Interviewer: Which surface does this minibinder cover? The target is a carboxypeptidase-like regulatory domain-containing protein from Aquirufa nivalisilvae.

The target sequence is: MFALIFLFLFQSQATPPIHGQILDMNRNPLVGVTIRVNQQKLYSDAEGHFTLKSKLNKGNFTFSAIGYKSKTQYLEASERELTILLLEQKPEIRQQP

The starting binder is: MTEEQRREYERELEAAIERFDRLRELFEAALRSGEATEALLEEIERAIRERQRVYAYFRRRYRALAAA

Here is the predicted structure of the unmutated complex.
């Protein structure tokens, strides 16, 4: 008994991961958003969640998906889950700068 | 949900995501090169609808697996 509890207590705890949920402006989860950071790529899951399982505890994250404006945001590791909001973007050819 | 079901789900979802991500890159390149035509806009809108349909399917499948 004590050996199992003792081993559990000595397990090292890293800093909290960088994790969060990606939502649209109506707060619907966005699945399959591509997340790029520091040469790594991952995707949001079916409920819009992502977790960076890496020693990285901060960096610039780029969020991309068809029909949404790409967003680059500086993120740091936190015990609280981050919320990322993406804006819908329709392609417009006829607009002039 | 079994580990095999999880792996199959994740593999299929990842393949769909990679397909749409590659398509996004192609659309962006076409828009940058000045190939922005009505036909390209229609292609992009079709891809937006297809993405929504495909990911709605994966969301329903995920919820069904998680509820079982």
């Amino acid at each position: 008994m004590f050996a199992l509890i003792f081993l559990f207590l000595f397990q090292s705890q890293a800093t909290p991961p960088i994790h969060g949920q990606i939502l649209d402006m109506n707060r619907n989860p966005l699945v399959g958003v591509t997340i790029r950071v520091n040469q790594q790529k991952l995707y949001s899951d079916a409920e819009g969640h992502f977790t960076l399982k890496s020693k990285l505890n901060k960096g610039n994250f780029t969020f991309s998906a068809i029909g949404y404006k790409s967003k680059t945001q500086y993120l740091e590791a936190s015990e609280r889950e981050l919320t990322i909001l993406l804006l819908e973007q329709k392609p417009e050819i006829r607009q002039q700068p | 949900m079994t580990e095999e079901q999880r792996r199959e789900y994740e593999r299929e979802l990842e393949a769909a995501i990679e397909r749409f991500d590659r398509l996004r890159e192609l659309f962006e390149a076409a828009l940058r090169s000045g190939e922005a035509t009505e036909a390209l806009l229609e292609e992009i809108e079709r891809a937006i609808r297809e993405r929504q349909r495909v990911y709605a399917y994966f969301r329903r499948r995920y919820r069904a697996l998680a509820a079982a």

Designer: Its two helices lie across several strands and their neighbouring loops. The target offers nonpolar patches at Val31, Tyr43 and Ile66, and charges at Arg36, Lys41 and Glu47. All structures and outcomes here are computed predictions, with nothing measured in a laboratory. Each trial is compared with the reference, the best design so far.

Interviewer: What happens with glutamate 14 to tryptophan, arginine 24 to asparagine and arginine 51 to leucine?

Designer: The set is predicted to be severely damaging, leaving no reliable pose. In the reference, the binder's Arg24 rests against target Ser64, Ala65 and Ile66, and its Arg51 hydrogen-bonds to the backbone of target Val31. Binder Glu14 has no stable contact. Shortening both arginines may remove support, but the effects cannot be separated.

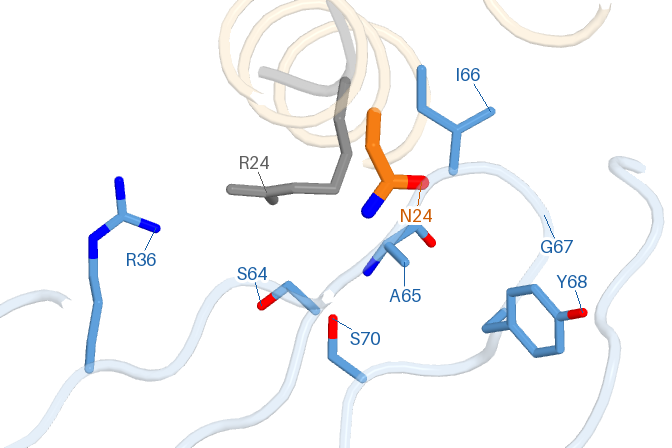
Arginine 24 to asparagine, overlaid on the reference pose near target Arg36 and Ile66, with the old side chain gray, the new one orange and target residues blue. Only one of the repeated predictions is pictured each time, with dashes for its possible hydrogen bonds; the text follows the consensus of the predictions, so the two can differ.

Interviewer: And threonine 37 to methionine with arginine 51 to isoleucine?

Designer: The modelled interaction gets weaker, and the binder sits differently. Thr37, in the binder's loop, only grazes target Ile93, and neither new residue finds a lasting partner. Isoleucine's side chain cannot hydrogen-bond, which may explain the move.

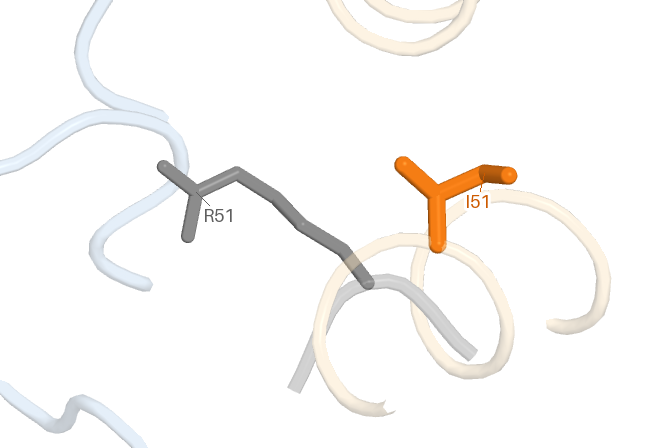
Arginine 51 to isoleucine, with the old binder overlaid on the new pose and no target residue near enough to draw.

Interviewer: What about phenylalanine 20 to methionine, arginine 24 to leucine and threonine 37 to isoleucine?

Designer: The modelled interaction becomes far weaker, with no dependable placement. Phe20 and Arg24, on the binder's first helix, both touch target Ile66 in the reference. Reshaping them together may spoil that fit, though the replacements are nonpolar.

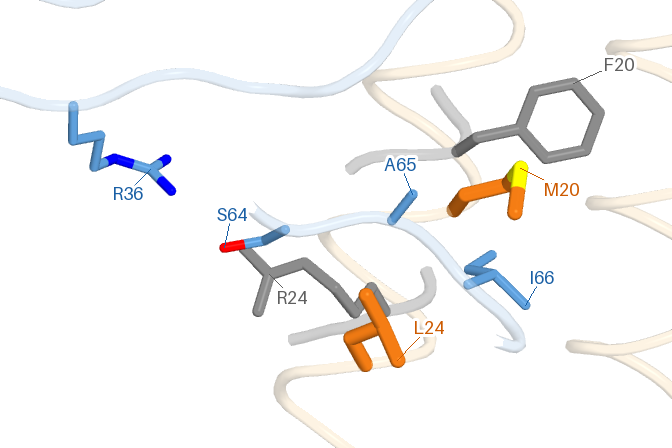
Arginine 24 to leucine and phenylalanine 20 to methionine, overlaid on the reference pose by target Arg36, Ser64, Ala65 and Ile66.

Interviewer: How do isoleucine 17 to methionine, arginine 24 to aspartate and threonine 37 to serine fare?

Designer: They are predicted to be damaging. Binder Met17 keeps the contacts with target Gly32 and Tyr43, and Ser37 just brushes the target. Binder Asp24 removes a positive charge near target Arg36 and hydrogen-bonds to the Ile66 backbone, but loses Ser64. That chemistry looks reasonable, so the contacts do not clearly explain the decline.

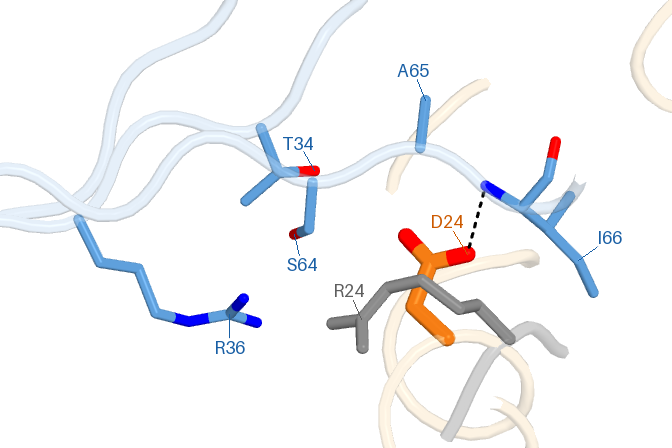
Arginine 24 to aspartate beside target Thr34, Arg36, Ser64, Ala65 and Ile66.

Interviewer: What does tyrosine 9 to phenylalanine do?

Designer: It is predicted to be advantageous and becomes the reference. This first-helix ring goes from skimming target Ala46 to resting against it, and binder Tyr62 gains a hydrogen bond to target Glu47. Dropping the hydroxyl plausibly suits alanine's nonpolar methyl group.

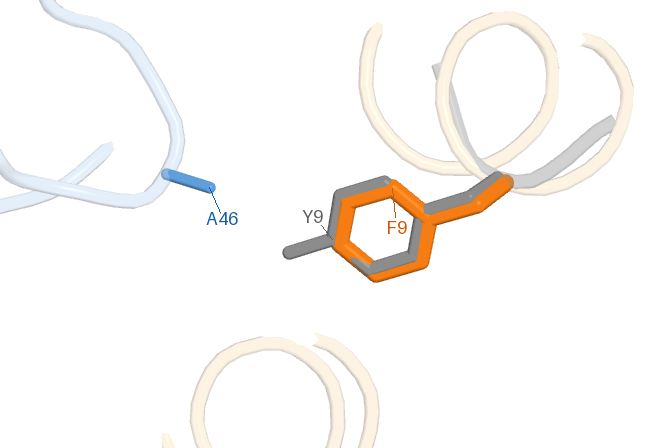
Tyrosine 9 to phenylalanine near target Ala46, with the old binder overlaid on the new pose.

Interviewer: And leucine 23 to phenylalanine, leucine 41 to histidine and arginine 51 to phenylalanine?

Designer: The combination is predicted to be highly damaging, and no trustworthy pose emerges. In the reference, binder Leu23 meets target Ile66, while Leu41 hardly reaches target Glu92. A larger ring might crowd Ile66, and phenylalanine cannot supply binder Arg51's hydrogen bond. Either could contribute.

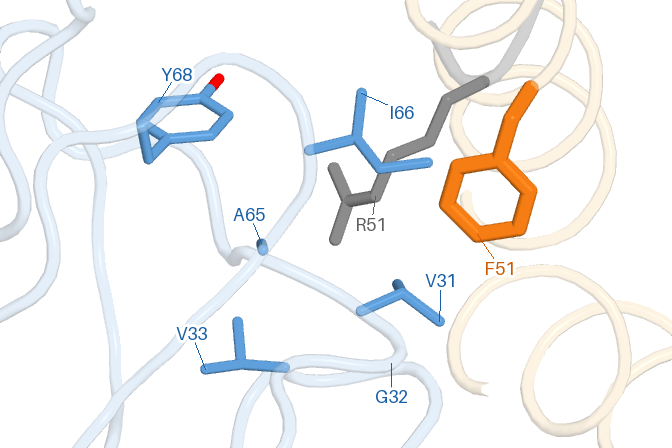
Arginine 51 to phenylalanine, overlaid on the reference pose near target Val31, Gly32 and Ile66.

Interviewer: What about tyrosine 55 to phenylalanine, on the second helix?

Designer: It is predicted to be tolerated, with little change, so the reference stays. Both rings lie against target Val31 and Gly32, suggesting that the hydroxyl is dispensable.

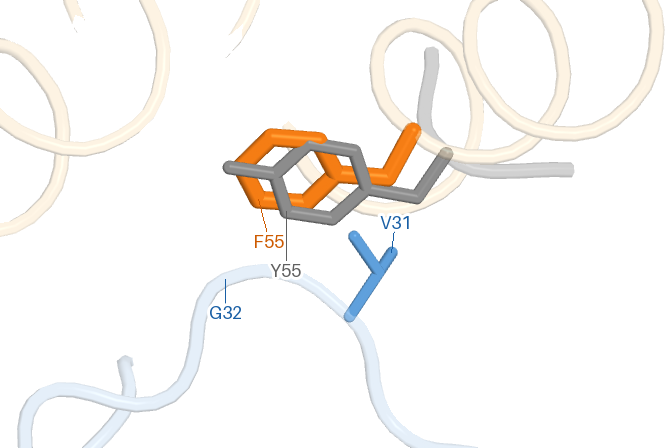
Tyrosine 55 to phenylalanine beside target Val31 and Gly32.

Interviewer: And tyrosine 62 to lysine?

Designer: The modelled interaction stays about level. Binder Tyr62 touches target Ala46 and Glu47 and hydrogen-bonds to the latter, whereas lysine forms a salt bridge with Glu47. The charge pairing may offset the lost packing, but this is not carried forward.

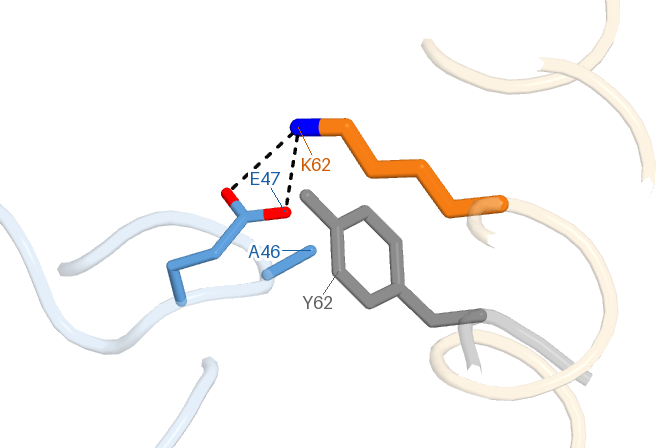
Tyrosine 62 to lysine near target Ala46 and Glu47.

Interviewer: What comes of glutamate 45 to proline, arginine 51 to glycine and tyrosine 55 to arginine?

Designer: The modelled interaction weakens and the pose shifts. Binder Gly51 loses the hydrogen bond to target Val31, and Arg55 retains Val31 but not Gly32. Binder position 45 has no stable contact either way. Proline and glycine also tend to destabilize helices, so several causes are possible.

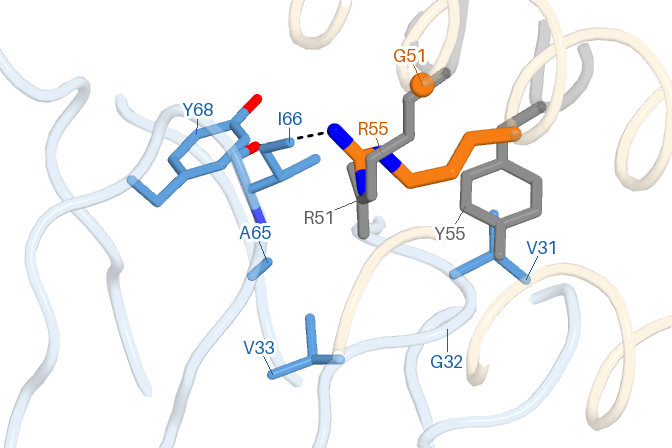
Tyrosine 55 to arginine and arginine 51 to glycine near target Val31, Gly32 and Ile66.

Interviewer: What does arginine 51 to leucine do alone?

Designer: It is predicted to be severely damaging, and the binder has no reliable placement. This isolates the position. Arginine can reach the backbone of target Val31 and donate a hydrogen bond, which leucine, isoleucine, phenylalanine and glycine cannot do with a side chain. I infer that this bond helps anchor the binder.

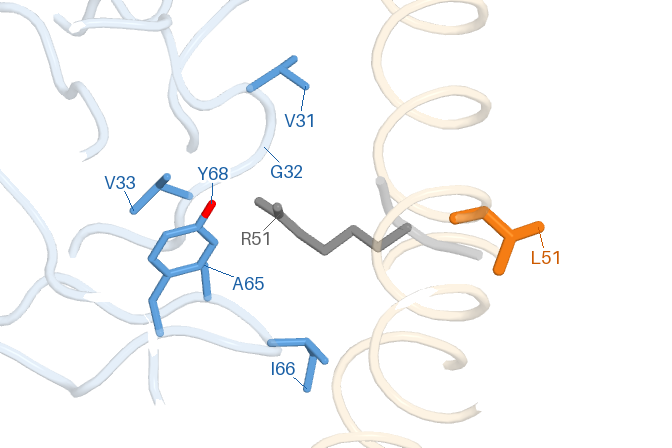
Arginine 51 to leucine near target Val31, Gly32 and Ile66.

Interviewer: How about isoleucine 44 to valine?

Designer: It is predicted to be tolerated, without a gain worth keeping. The binder's isoleucine only brushes target Ile66, while the smaller valine settles against Ile66 and Pro91. Binder Phe9 and Leu13 lose target Ala46, however, so the changes may cancel.

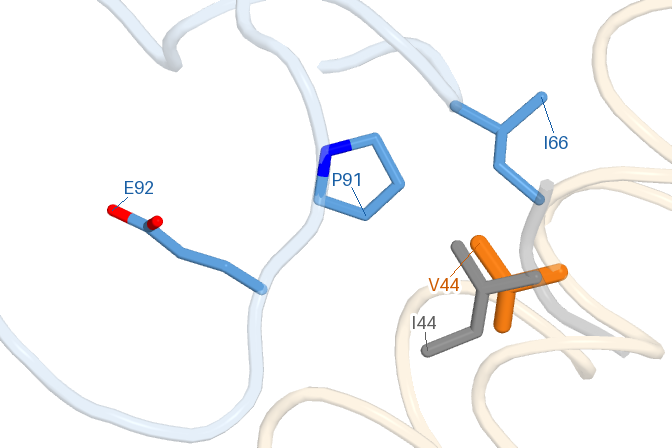
Isoleucine 44 to valine beside target Ile66, Pro91 and Glu92.

Interviewer: And leucine 41 to arginine with glutamine 52 to arginine?

Designer: The modelled interaction gets stronger, making this the reference. Binder Arg41 reaches target Pro91 and Ile93, where leucine only grazed Glu92. Binder Arg52 just reaches target Glu88, where glutamine had no stable partner. Extra reach and positive charge may suit this acidic stretch, but neither replacement earns the credit alone.

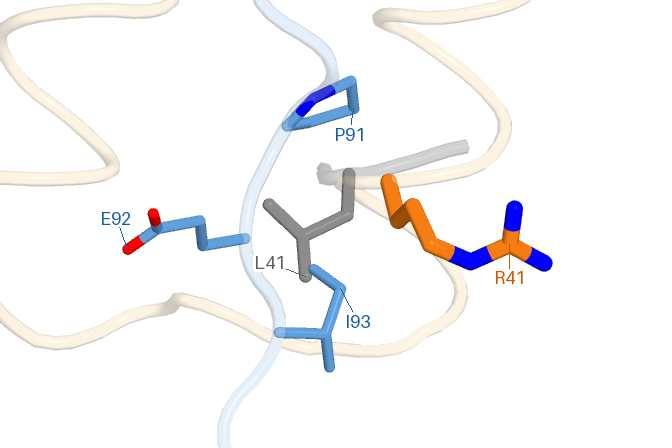
Leucine 41 to arginine near target Pro91, Glu92 and Ile93.

Interviewer: What about isoleucine 48 to arginine?

Designer: That is predicted to be damaging. The arginine keeps the contacts with target Ile66 and Gly67 and adds a salt bridge to Glu88. Elsewhere, though, the binder loses contacts with target Pro91 and Ile93 and its hydrogen bond to Glu47. Accommodating the long side chain may cost more than the bridge returns.

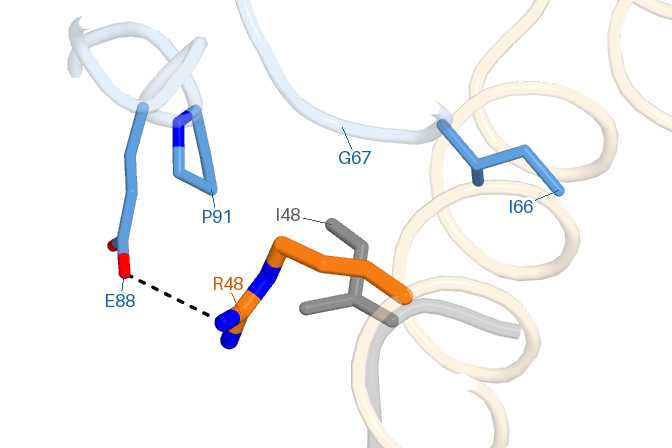
Isoleucine 48 to arginine among target Ile66, Gly67, Glu88 and Pro91.

Interviewer: And arginine 41 to methionine?

Designer: The modelled interaction is essentially unchanged, and the reference stands. Methionine keeps target Ile93 but gives up Pro91. A positive charge at this binder position therefore seems unnecessary.

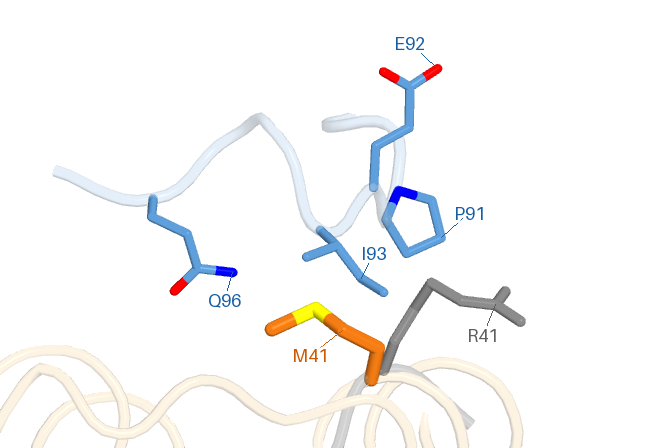
Arginine 41 to methionine near target Pro91, Glu92, Ile93 and Gln96.

Interviewer: What happens with arginine 41 to leucine, isoleucine 48 to alanine and tyrosine 55 to phenylalanine?

Designer: Together they are predicted to be advantageous, and all enter the reference. Binder Leu41 has no lasting contact, Ala48 keeps target Ile66 but not Gly67, and Phe55 keeps Val31 but not Gly32. Meanwhile, binder Arg51 adds a hydrogen bond to the backbone of target Gly32, and Arg24 reaches target Thr34. Less bulk may let the helices seat better, but alanine is never tried alone, and that extra bond also appears in variants that bring no gain.

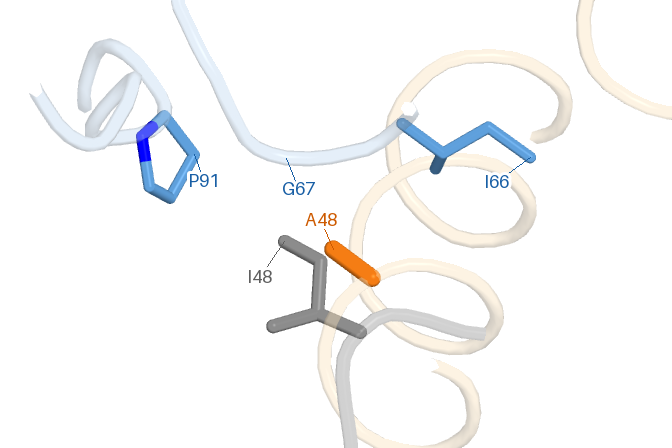
Isoleucine 48 to alanine beside target Ile66, Gly67 and Pro91.

Interviewer: And tyrosine 62 to tryptophan?

Designer: It is predicted to be tolerated, with no real difference, so tyrosine stays. Tryptophan likewise touches target Ala46 and Glu47 and hydrogen-bonds to Glu47, apparently doing the same job.

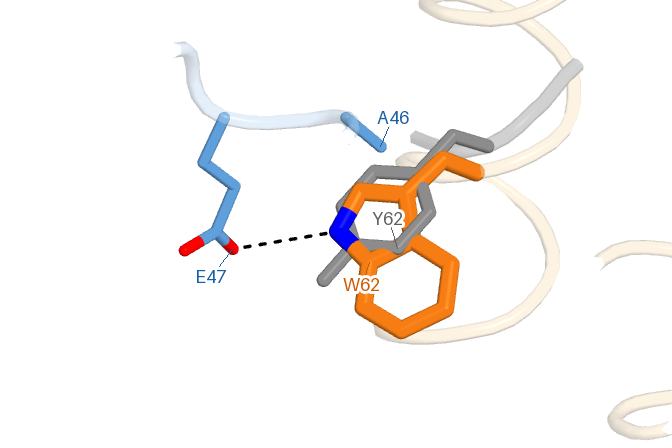
Tyrosine 62 to tryptophan near target Ala46 and Glu47.

Interviewer: Which design is best overall?

Designer: The one carrying tyrosine 9 to phenylalanine, isoleucine 48 to alanine, glutamine 52 to arginine and tyrosine 55 to phenylalanine. Its modelled interaction is far stronger than the starting design's, and the interface is predicted with confidence.

Its sequence is: MTEEQRREFERELEAAIERFDRLRELFEAALRSGEATEALLEEIERAARERRRVFAYFRRRYRALAAA

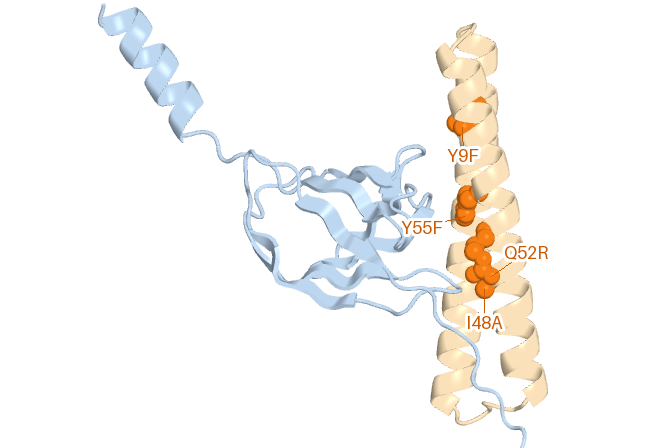
The whole final complex, with the target pale blue, the binder pale orange and side chains that differ from the start as orange spheres.

Interviewer: What does this target want from a binder?

Designer: Most clearly, the predictions favor arginine at binder position 51, hydrogen-bonding to the backbone of target Val31 and Gly32. They favor Phe9 against target Ala46, a ring at 55 against Val31, and a hydrogen-bond donor or positive charge at 62 facing Glu47.

The best model surrounds target Ile66 with binder Leu23, Arg24, Phe27, Ala47 and Ala48. Binder Ile17 covers target Tyr43, while Asp21 and Glu25 pair with target Lys41, and Glu25 also with Arg36. These roles are not tested individually, and binder positions 41 and 44 appear more forgiving.

The predictions argue against replacing binder Arg51 or putting arginine at 48, even for a new salt bridge. They also suggest caution with binder Arg24, since every combination that replaces it fares worse.